# Substitutions in a minibinder against a RelE/ParE family toxin

The target is a type II toxin-antitoxin system RelE/ParE family toxin from Erythrobacteraceae, possibly a single domain of it.

Target sequence: MKPIRFRREAEHDLREIIAYFDGVAPEALVRIADDIWRALELIRQFPAIGVRIEGRSFRRVVSRRYKFKIAYLNERDCVTVLGIFRHQDRES

Starting binder: NESMEAKHRLYSIILQTLEDKLAEAEASGTPEQRRELRRRVRDFRRAFRRMMRTPEMREWRRELRRQ

Computed backbone of the complex, before any changes:
Amino acid sequence: MKPIRFRREAEHDLREIIAYFDGVAPEALVRIADDIWRALELIRQFPAIGVRIEGRSFRRVVSRRYKFKIAYLNERDCVTVLGIFRHQDRES
Amino acid sequence: NESMEAKHRLYSIILQTLEDKLAEAEASGTPEQRRELRRRVRDFRRAFRRMMRTPEMREWRRELRRQ
Repeated sequence: MKPIRFRREAEHDLREIIAYFDGVAPEALVRIADDIWRALELIRQFPAIGVRIEGRSFRRVVSRRYKFKIAYLNERDCVTVLGIFRHQDRES
Repeated sequence: NESMEAKHRLYSIILQTLEDKLAEAEASGTPEQRRELRRRVRDFRRAFRRMMRTPEMREWRRELRRQ
């Protein structure tokens, strides 16, 4: 199975999510870690599972509990996480 | 083991974020901010140690030490 790598932008996204939840719900941080990790594990096991965005090379999955959107590339030698987004896209 | 490496990286990023916030609170925060962040860092460190004791993580750590 391929390794997972975090692009710098994705690490920055994680830091912002953690800083936000530490401010409003610090008791959730372990559950957030679990939620993101389970989504990453699913991507590792099934790299084509994410929805491919038309005209773009990356795919996206949504985490089960907190609905984080994880954008990634399925590359030859690795899965590269491009970004992790919470509710910033103004979901209805 | 690559699954375990990703899990370790994720938990490390979280801990570093909290430790950076604590360092700022130690430098210029209120006593309450420092107290709360110390507690949150301690709680997450405990959770991180529990995760590191799972059989899969212990095996991954042993593999790294042989290298």

Every structure and binding outcome here comes from computation rather than experiment.

## A6I

The A6I variant is predicted to bind far better than the starting design. In binder helix 1, A6 touches only target I4, whereas isoleucine also reaches target W37, L40 and R44. Nearby, binder M4 gains contact with target W37, although binder L10 loses some packing. The larger side chain probably fills a mostly nonpolar space that alanine leaves open. A6I is carried forward.

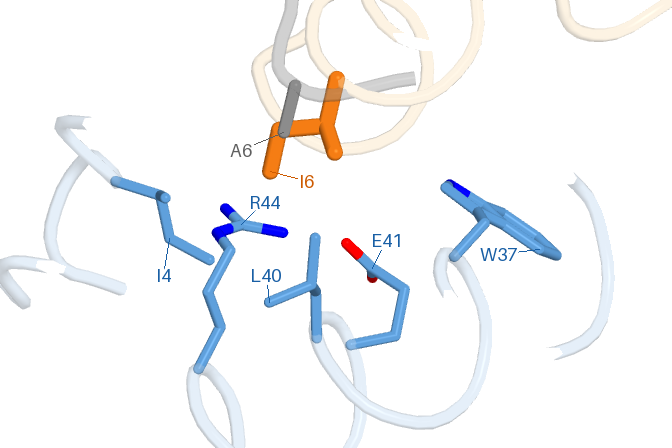
A6I beside target I4, W37, L40 and R44, with the old side chain in gray, the new one in orange and target residues in blue. Dashes in these pictures mark polar contacts in a single prediction; some don't hold up in repeat predictions, and the text doesn't count them.

## Q16E

Introduced into the best design so far, Q16E is about neutral for predicted binding. Binder Q16, in helix 1, has no lasting contact with the target, while glutamate forms a salt bridge with target R15. Water competes for exposed charges, which may be why the new pair brings no clear gain. Glutamine stays.

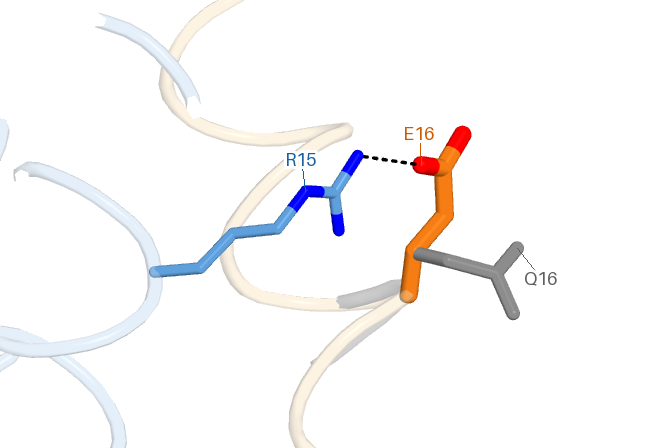
Q16E beside target R15.

## K7E

With K7E, the target is expected to be held far more weakly. Binder K7, in helix 1, lies against target W37, and after the substitution the complex cannot be modelled reliably. Lysine's long chain and positive charge both suit an aromatic ring, so the shorter, negative glutamate is plausibly a poor partner. Lysine stays.

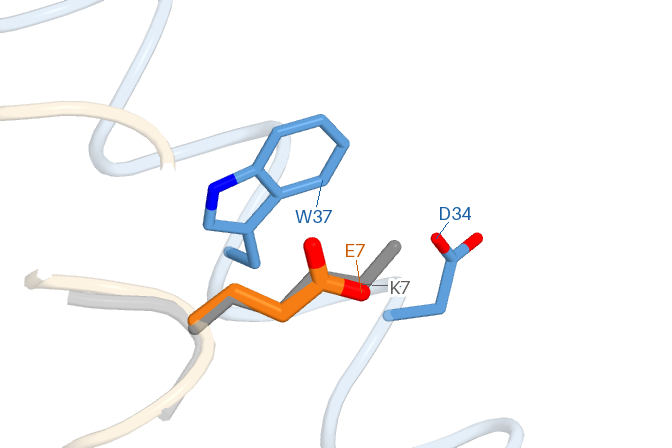
K7E beside target D34 and W37.

## S3N, I14Q and T17S

This variant combines S3N, I14Q and T17S, and predicted affinity falls sharply. Before these helix 1 changes, binder S3 hydrogen-bonds to target W37 and E41, binder I14 rests on target I18, L29 and A33, and binder T17 meets target I18.

No dependable bound arrangement emerges for the variant. A polar glutamine on that nonpolar patch is one possible cause, but the three effects cannot be separated. None is kept.

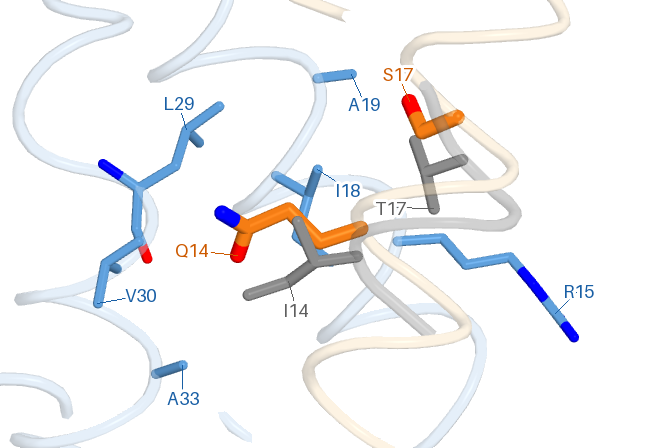
I14Q and T17S beside target R15, I18, L29 and A33.

## R40F

In the model, R40F makes the binder much less sticky toward the target. Binder R40, in helix 2, touches target D22 and P26 and forms a salt bridge with that aspartate. Phenylalanine settles against target V24, A25 and P26 instead, and binder L18 also loses touch with target D22. The new packing apparently cannot replace a polar partner for the carboxylate. R40F is dropped.

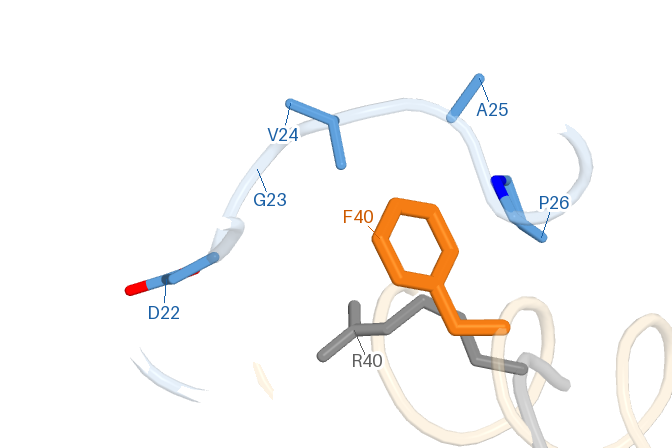
R40F beside target D22, V24, A25 and P26.

## F44V

For the F44V variant, the computed interface is far worse. Binder F44 reaches from helix 2 to target V30, while valine makes no consistent contact. Binder Y11 picks up target V30, and binder I13 loses target E11. Valine is nonpolar but seems too short to span the gap, and the substitution is discarded.

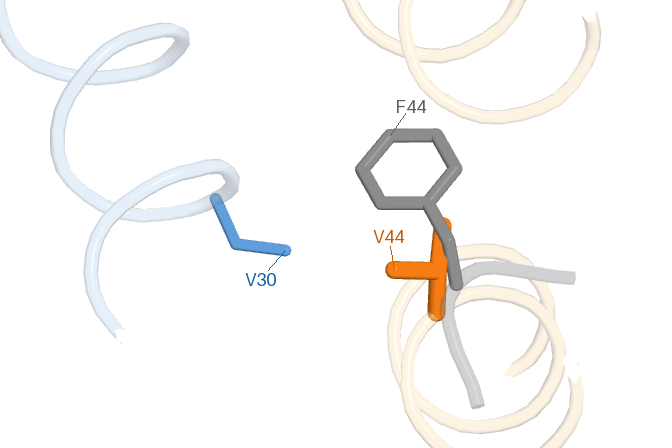
F44V beside target V30.

## L10V, Y11T and K21L

Introduced together, L10V, Y11T and K21L are a large setback for predicted binding. In helix 1 of the best design so far, L10 sits against target I36 and W37, Y11 touches target A33 and hydrogen-bonds to target D34, and K21 pairs with the charge of target D22.

The variant cannot be placed on the target with confidence. Shrinking two adjacent side chains may hollow out the interface, though no single substitution can be blamed. The combination is dropped.

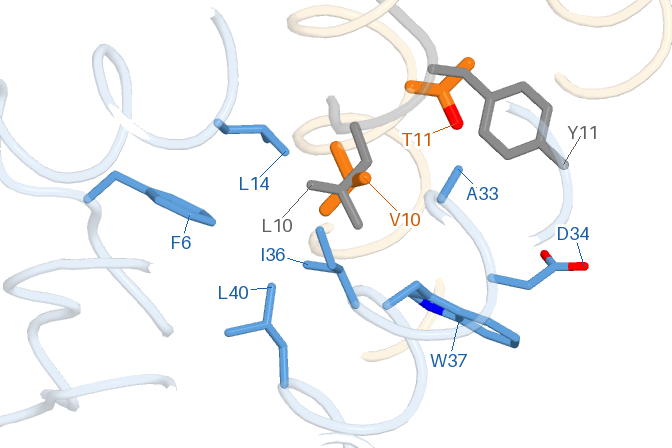
L10V and Y11T beside target A33, D34, I36 and W37.

## L10E

Should L10E be adopted, the predicted grip on the target would be far weaker. Binder L10 nestles against target I36 and W37, and the glutamate variant yields no trustworthy complex. Burying a carboxylate among nonpolar side chains means stripping away its water without compensation, a likely reason for the loss. Leucine stays.

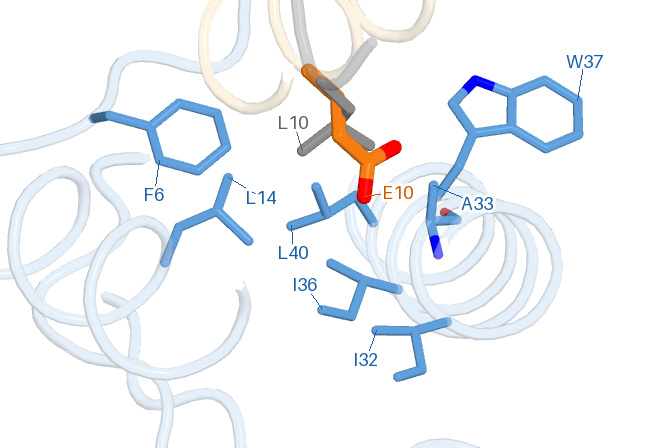
L10E among target F6, L14, I36, W37 and L40.

## Y11K

With Y11K, computed affinity worsens greatly. Binder Y11 offers both packing against target A33 and a hydrogen bond to target D34. Lysine could in principle pair with that aspartate, but the model finds no reliable way to seat this binder. The ring's broad surface may matter more than a complementary charge. Tyrosine stays.

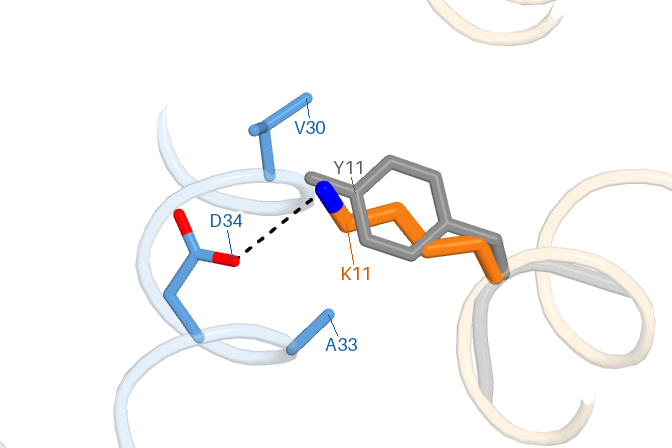
Y11K beside target V30, A33 and D34.

## K21N

K21N leaves the modelled binder less sticky toward the target. Binder K21 lies along target D22 and forms a salt bridge with it, whereas asparagine only grazes it. Binder F44 gains contact with target L29, but this evidently does not compensate. The cost could come from lost packing, lost charge or both. K21N is not kept.

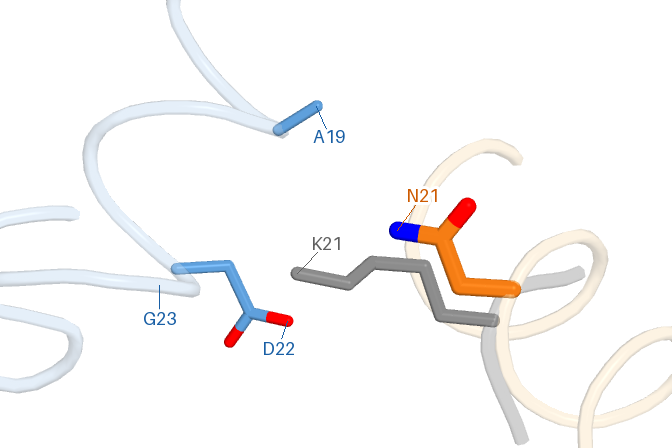
K21N beside target A19, D22 and G23.

## L37Q

The L37Q variant is predicted to bind better than the best design so far. Binder L37, in helix 2, only brushes target D22, while glutamine hydrogen-bonds to it. Binder K21 also gains packing against target A19 and a hydrogen bond to its backbone, and binder F44 reaches target L29. An amide probably suits the neighboring carboxylate better than a hydrocarbon does. L37Q is carried forward with A6I.

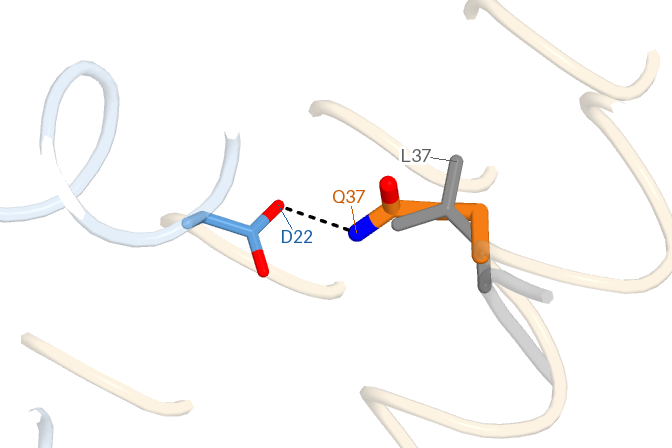
L37Q beside target D22.

## R61E

Introduced into this binder, R61E makes little difference to predicted binding. Position 61 lies in binder helix 3, where neither side chain keeps contact with the target, so the charge reversal presumably goes unfelt at the interface. Arginine stays.

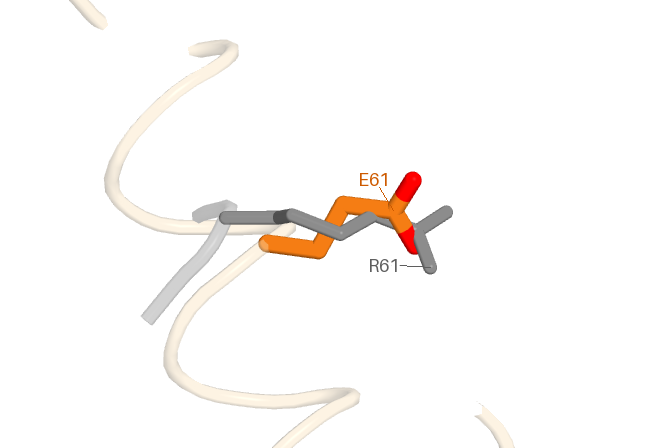
R61E, with no target residue near enough to draw.

## L10V, I14E and K21W

With L10V, I14E and K21W, the target is expected to be held far more weakly. At binder position 10, valine keeps target I36 and adds A33 but gives up W37 and L40. At binder position 14, isoleucine's contacts with target I18 and A33 give way to glutamate's with I18 and L29. Binder W21 covers target I18, A19 and D22 without lysine's salt bridge or hydrogen bond.

A charge on the nonpolar patch is a plausible liability, but any of the three changes could contribute. All are discarded.

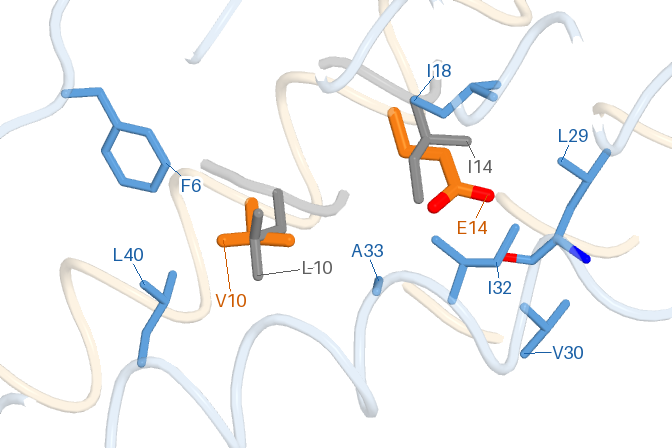
L10V and I14E beside target I18, L29, A33 and L40.

## K21Y

The K21Y substitution lowers predicted affinity. Tyrosine still rests on target A19, but it loses lysine's hydrogen bond to that backbone and its packing and salt bridge with target D22. Binder R40 gains a hydrogen bond to the backbone of target D22. A rigid ring may fit between these two target residues less readily than an aliphatic chain. K21Y is dropped.

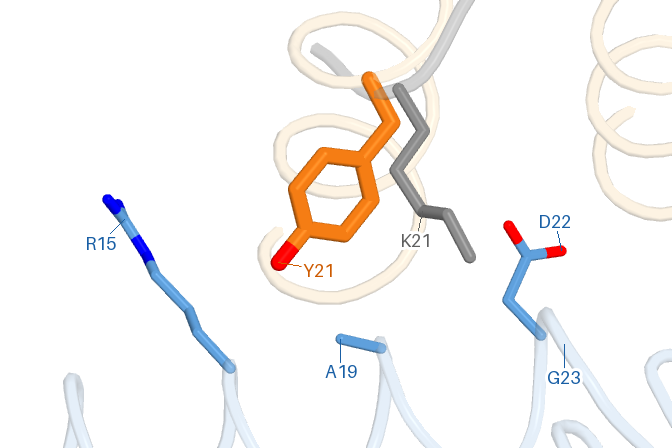
K21Y beside target R15, A19, D22 and G23.

## R9H, K21L and R40H

Together, R9H, K21L and R40H make the binder stickier toward the target in the model. In helix 1, binder H9 keeps arginine's contact with target F6 and adds a hydrogen bond to target E11. Binder L21 lacks lysine's polar bonds but still touches both target A19 and D22. Binder H40 stays against target D22 and P26, with a hydrogen bond to the aspartate replacing the salt bridge. Binder T17 also gains contact with target R15.

No one substitution can take the credit, but the result suggests that salt bridges to target D22 are dispensable when packing and hydrogen bonds remain. All three are carried forward.

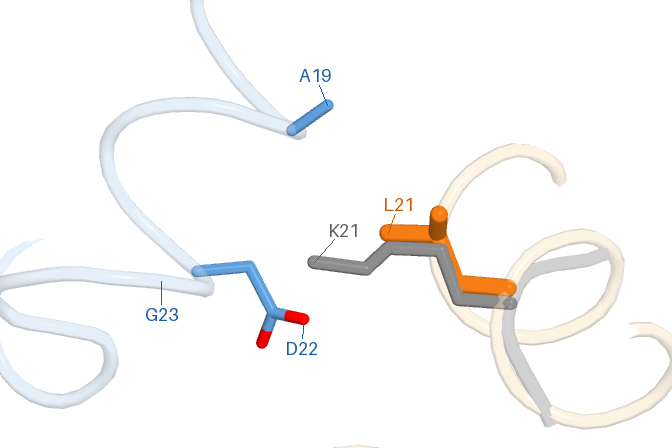
K21L beside target A19, D22 and G23.

## E2D, S3E and Q37K

The variant with E2D, S3E and Q37K is predicted to bind about as well as the best design so far. Near the start of helix 1, binder E2 touches target P3 and R44, while the shorter aspartate only skims the latter. Binder E3 keeps the backbone hydrogen bond with target W37 and adds packing, but puts a negative charge beside target E41, where serine makes a hydrogen bond. Binder K37 trades glutamine's hydrogen bond to target D22 for a salt bridge. Gains and losses may cancel, and none of the three is kept.

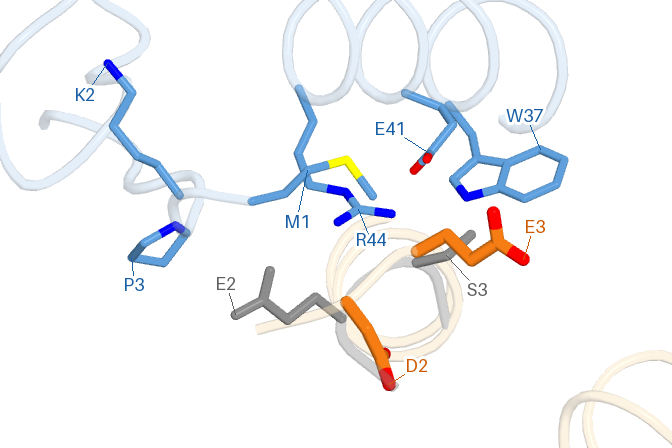
S3E and E2D beside target P3, W37, E41 and R44.

## I6F, K7A and H40F

Made together, I6F, K7A and H40F are a major setback for computed binding. Beforehand, binder I6 contacts target I4, W37, L40 and R44, binder K7 lies on target W37, and binder H40 hydrogen-bonds to target D22. The variant's placement is too uncertain to read new contacts from. Crowding at position 6, lost packing at 7 and a missing hydrogen bond at 40 are all possible causes. The set is rejected.

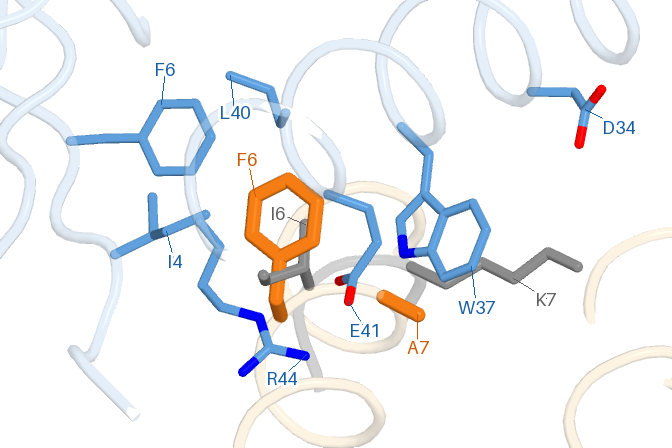
I6F and K7A beside target I4, W37, L40 and R44.

## F44M

With F44M, the target is predicted to be held about equally tightly. Binder F44 touches target L29 and V30, and methionine keeps only the latter, while binder I6, I13 and T17 lose some packing. Unlike valine, methionine appears long enough to reach target V30, which may explain why it is tolerated. Phenylalanine stays.

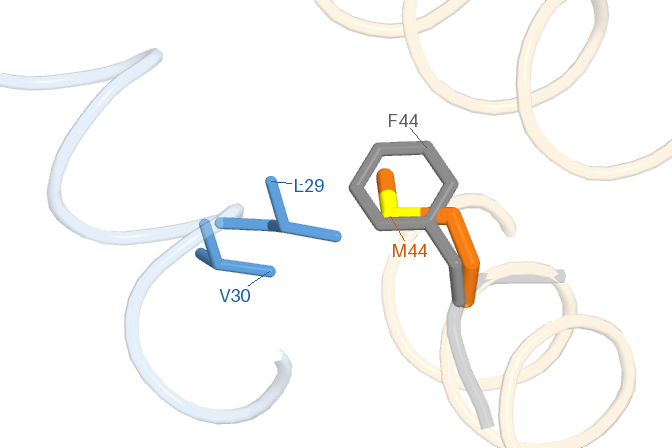
F44M beside target L29 and V30.

## The final design

The best design overall carries A6I, R9H, K21L, L37Q and R40H. It is predicted to bind far better than the start, and its interface is modelled with confidence.

Final binder: NESMEIKHHLYSIILQTLEDLLAEAEASGTPEQRREQRRHVRDFRRAFRRMMRTPEMREWRRELRRQ

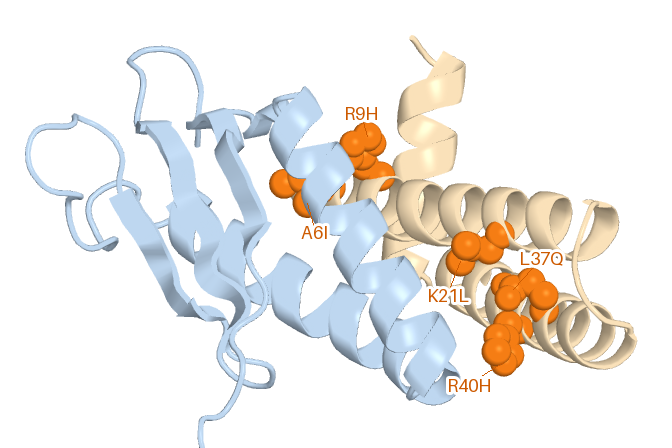
The whole final complex, with the target in pale blue, the binder in pale orange and side chains that differ from the start as orange spheres.

## What this target wants from a binder

The predictions favor a nonpolar stripe along binder helix 1. Isoleucine at position 6, against target I4, W37 and L40, gives the largest gain. Leucine at 10 and isoleucine at 14 continue the stripe, although position 14 is tested only in combinations. Alongside them, the models favor lysine at 7 against target W37 and tyrosine at 11 against target A33.

Around target D22, the predictions favor hydrogen-bonding side chains at binder positions 37 and 40, and a residue at 21 that touches both target A19 and D22. Support for binder H9, L21 and H40 applies to them as a set. Binder position 44 is best served by a nonpolar side chain that reaches target V30, such as phenylalanine or methionine.

The predictions argue against glutamate at binder position 7 or 10, lysine at 11, asparagine or tyrosine at 21, phenylalanine at 40 and valine at 44. An added salt bridge at 16 or a charge reversal at 61 brings no clear computed benefit.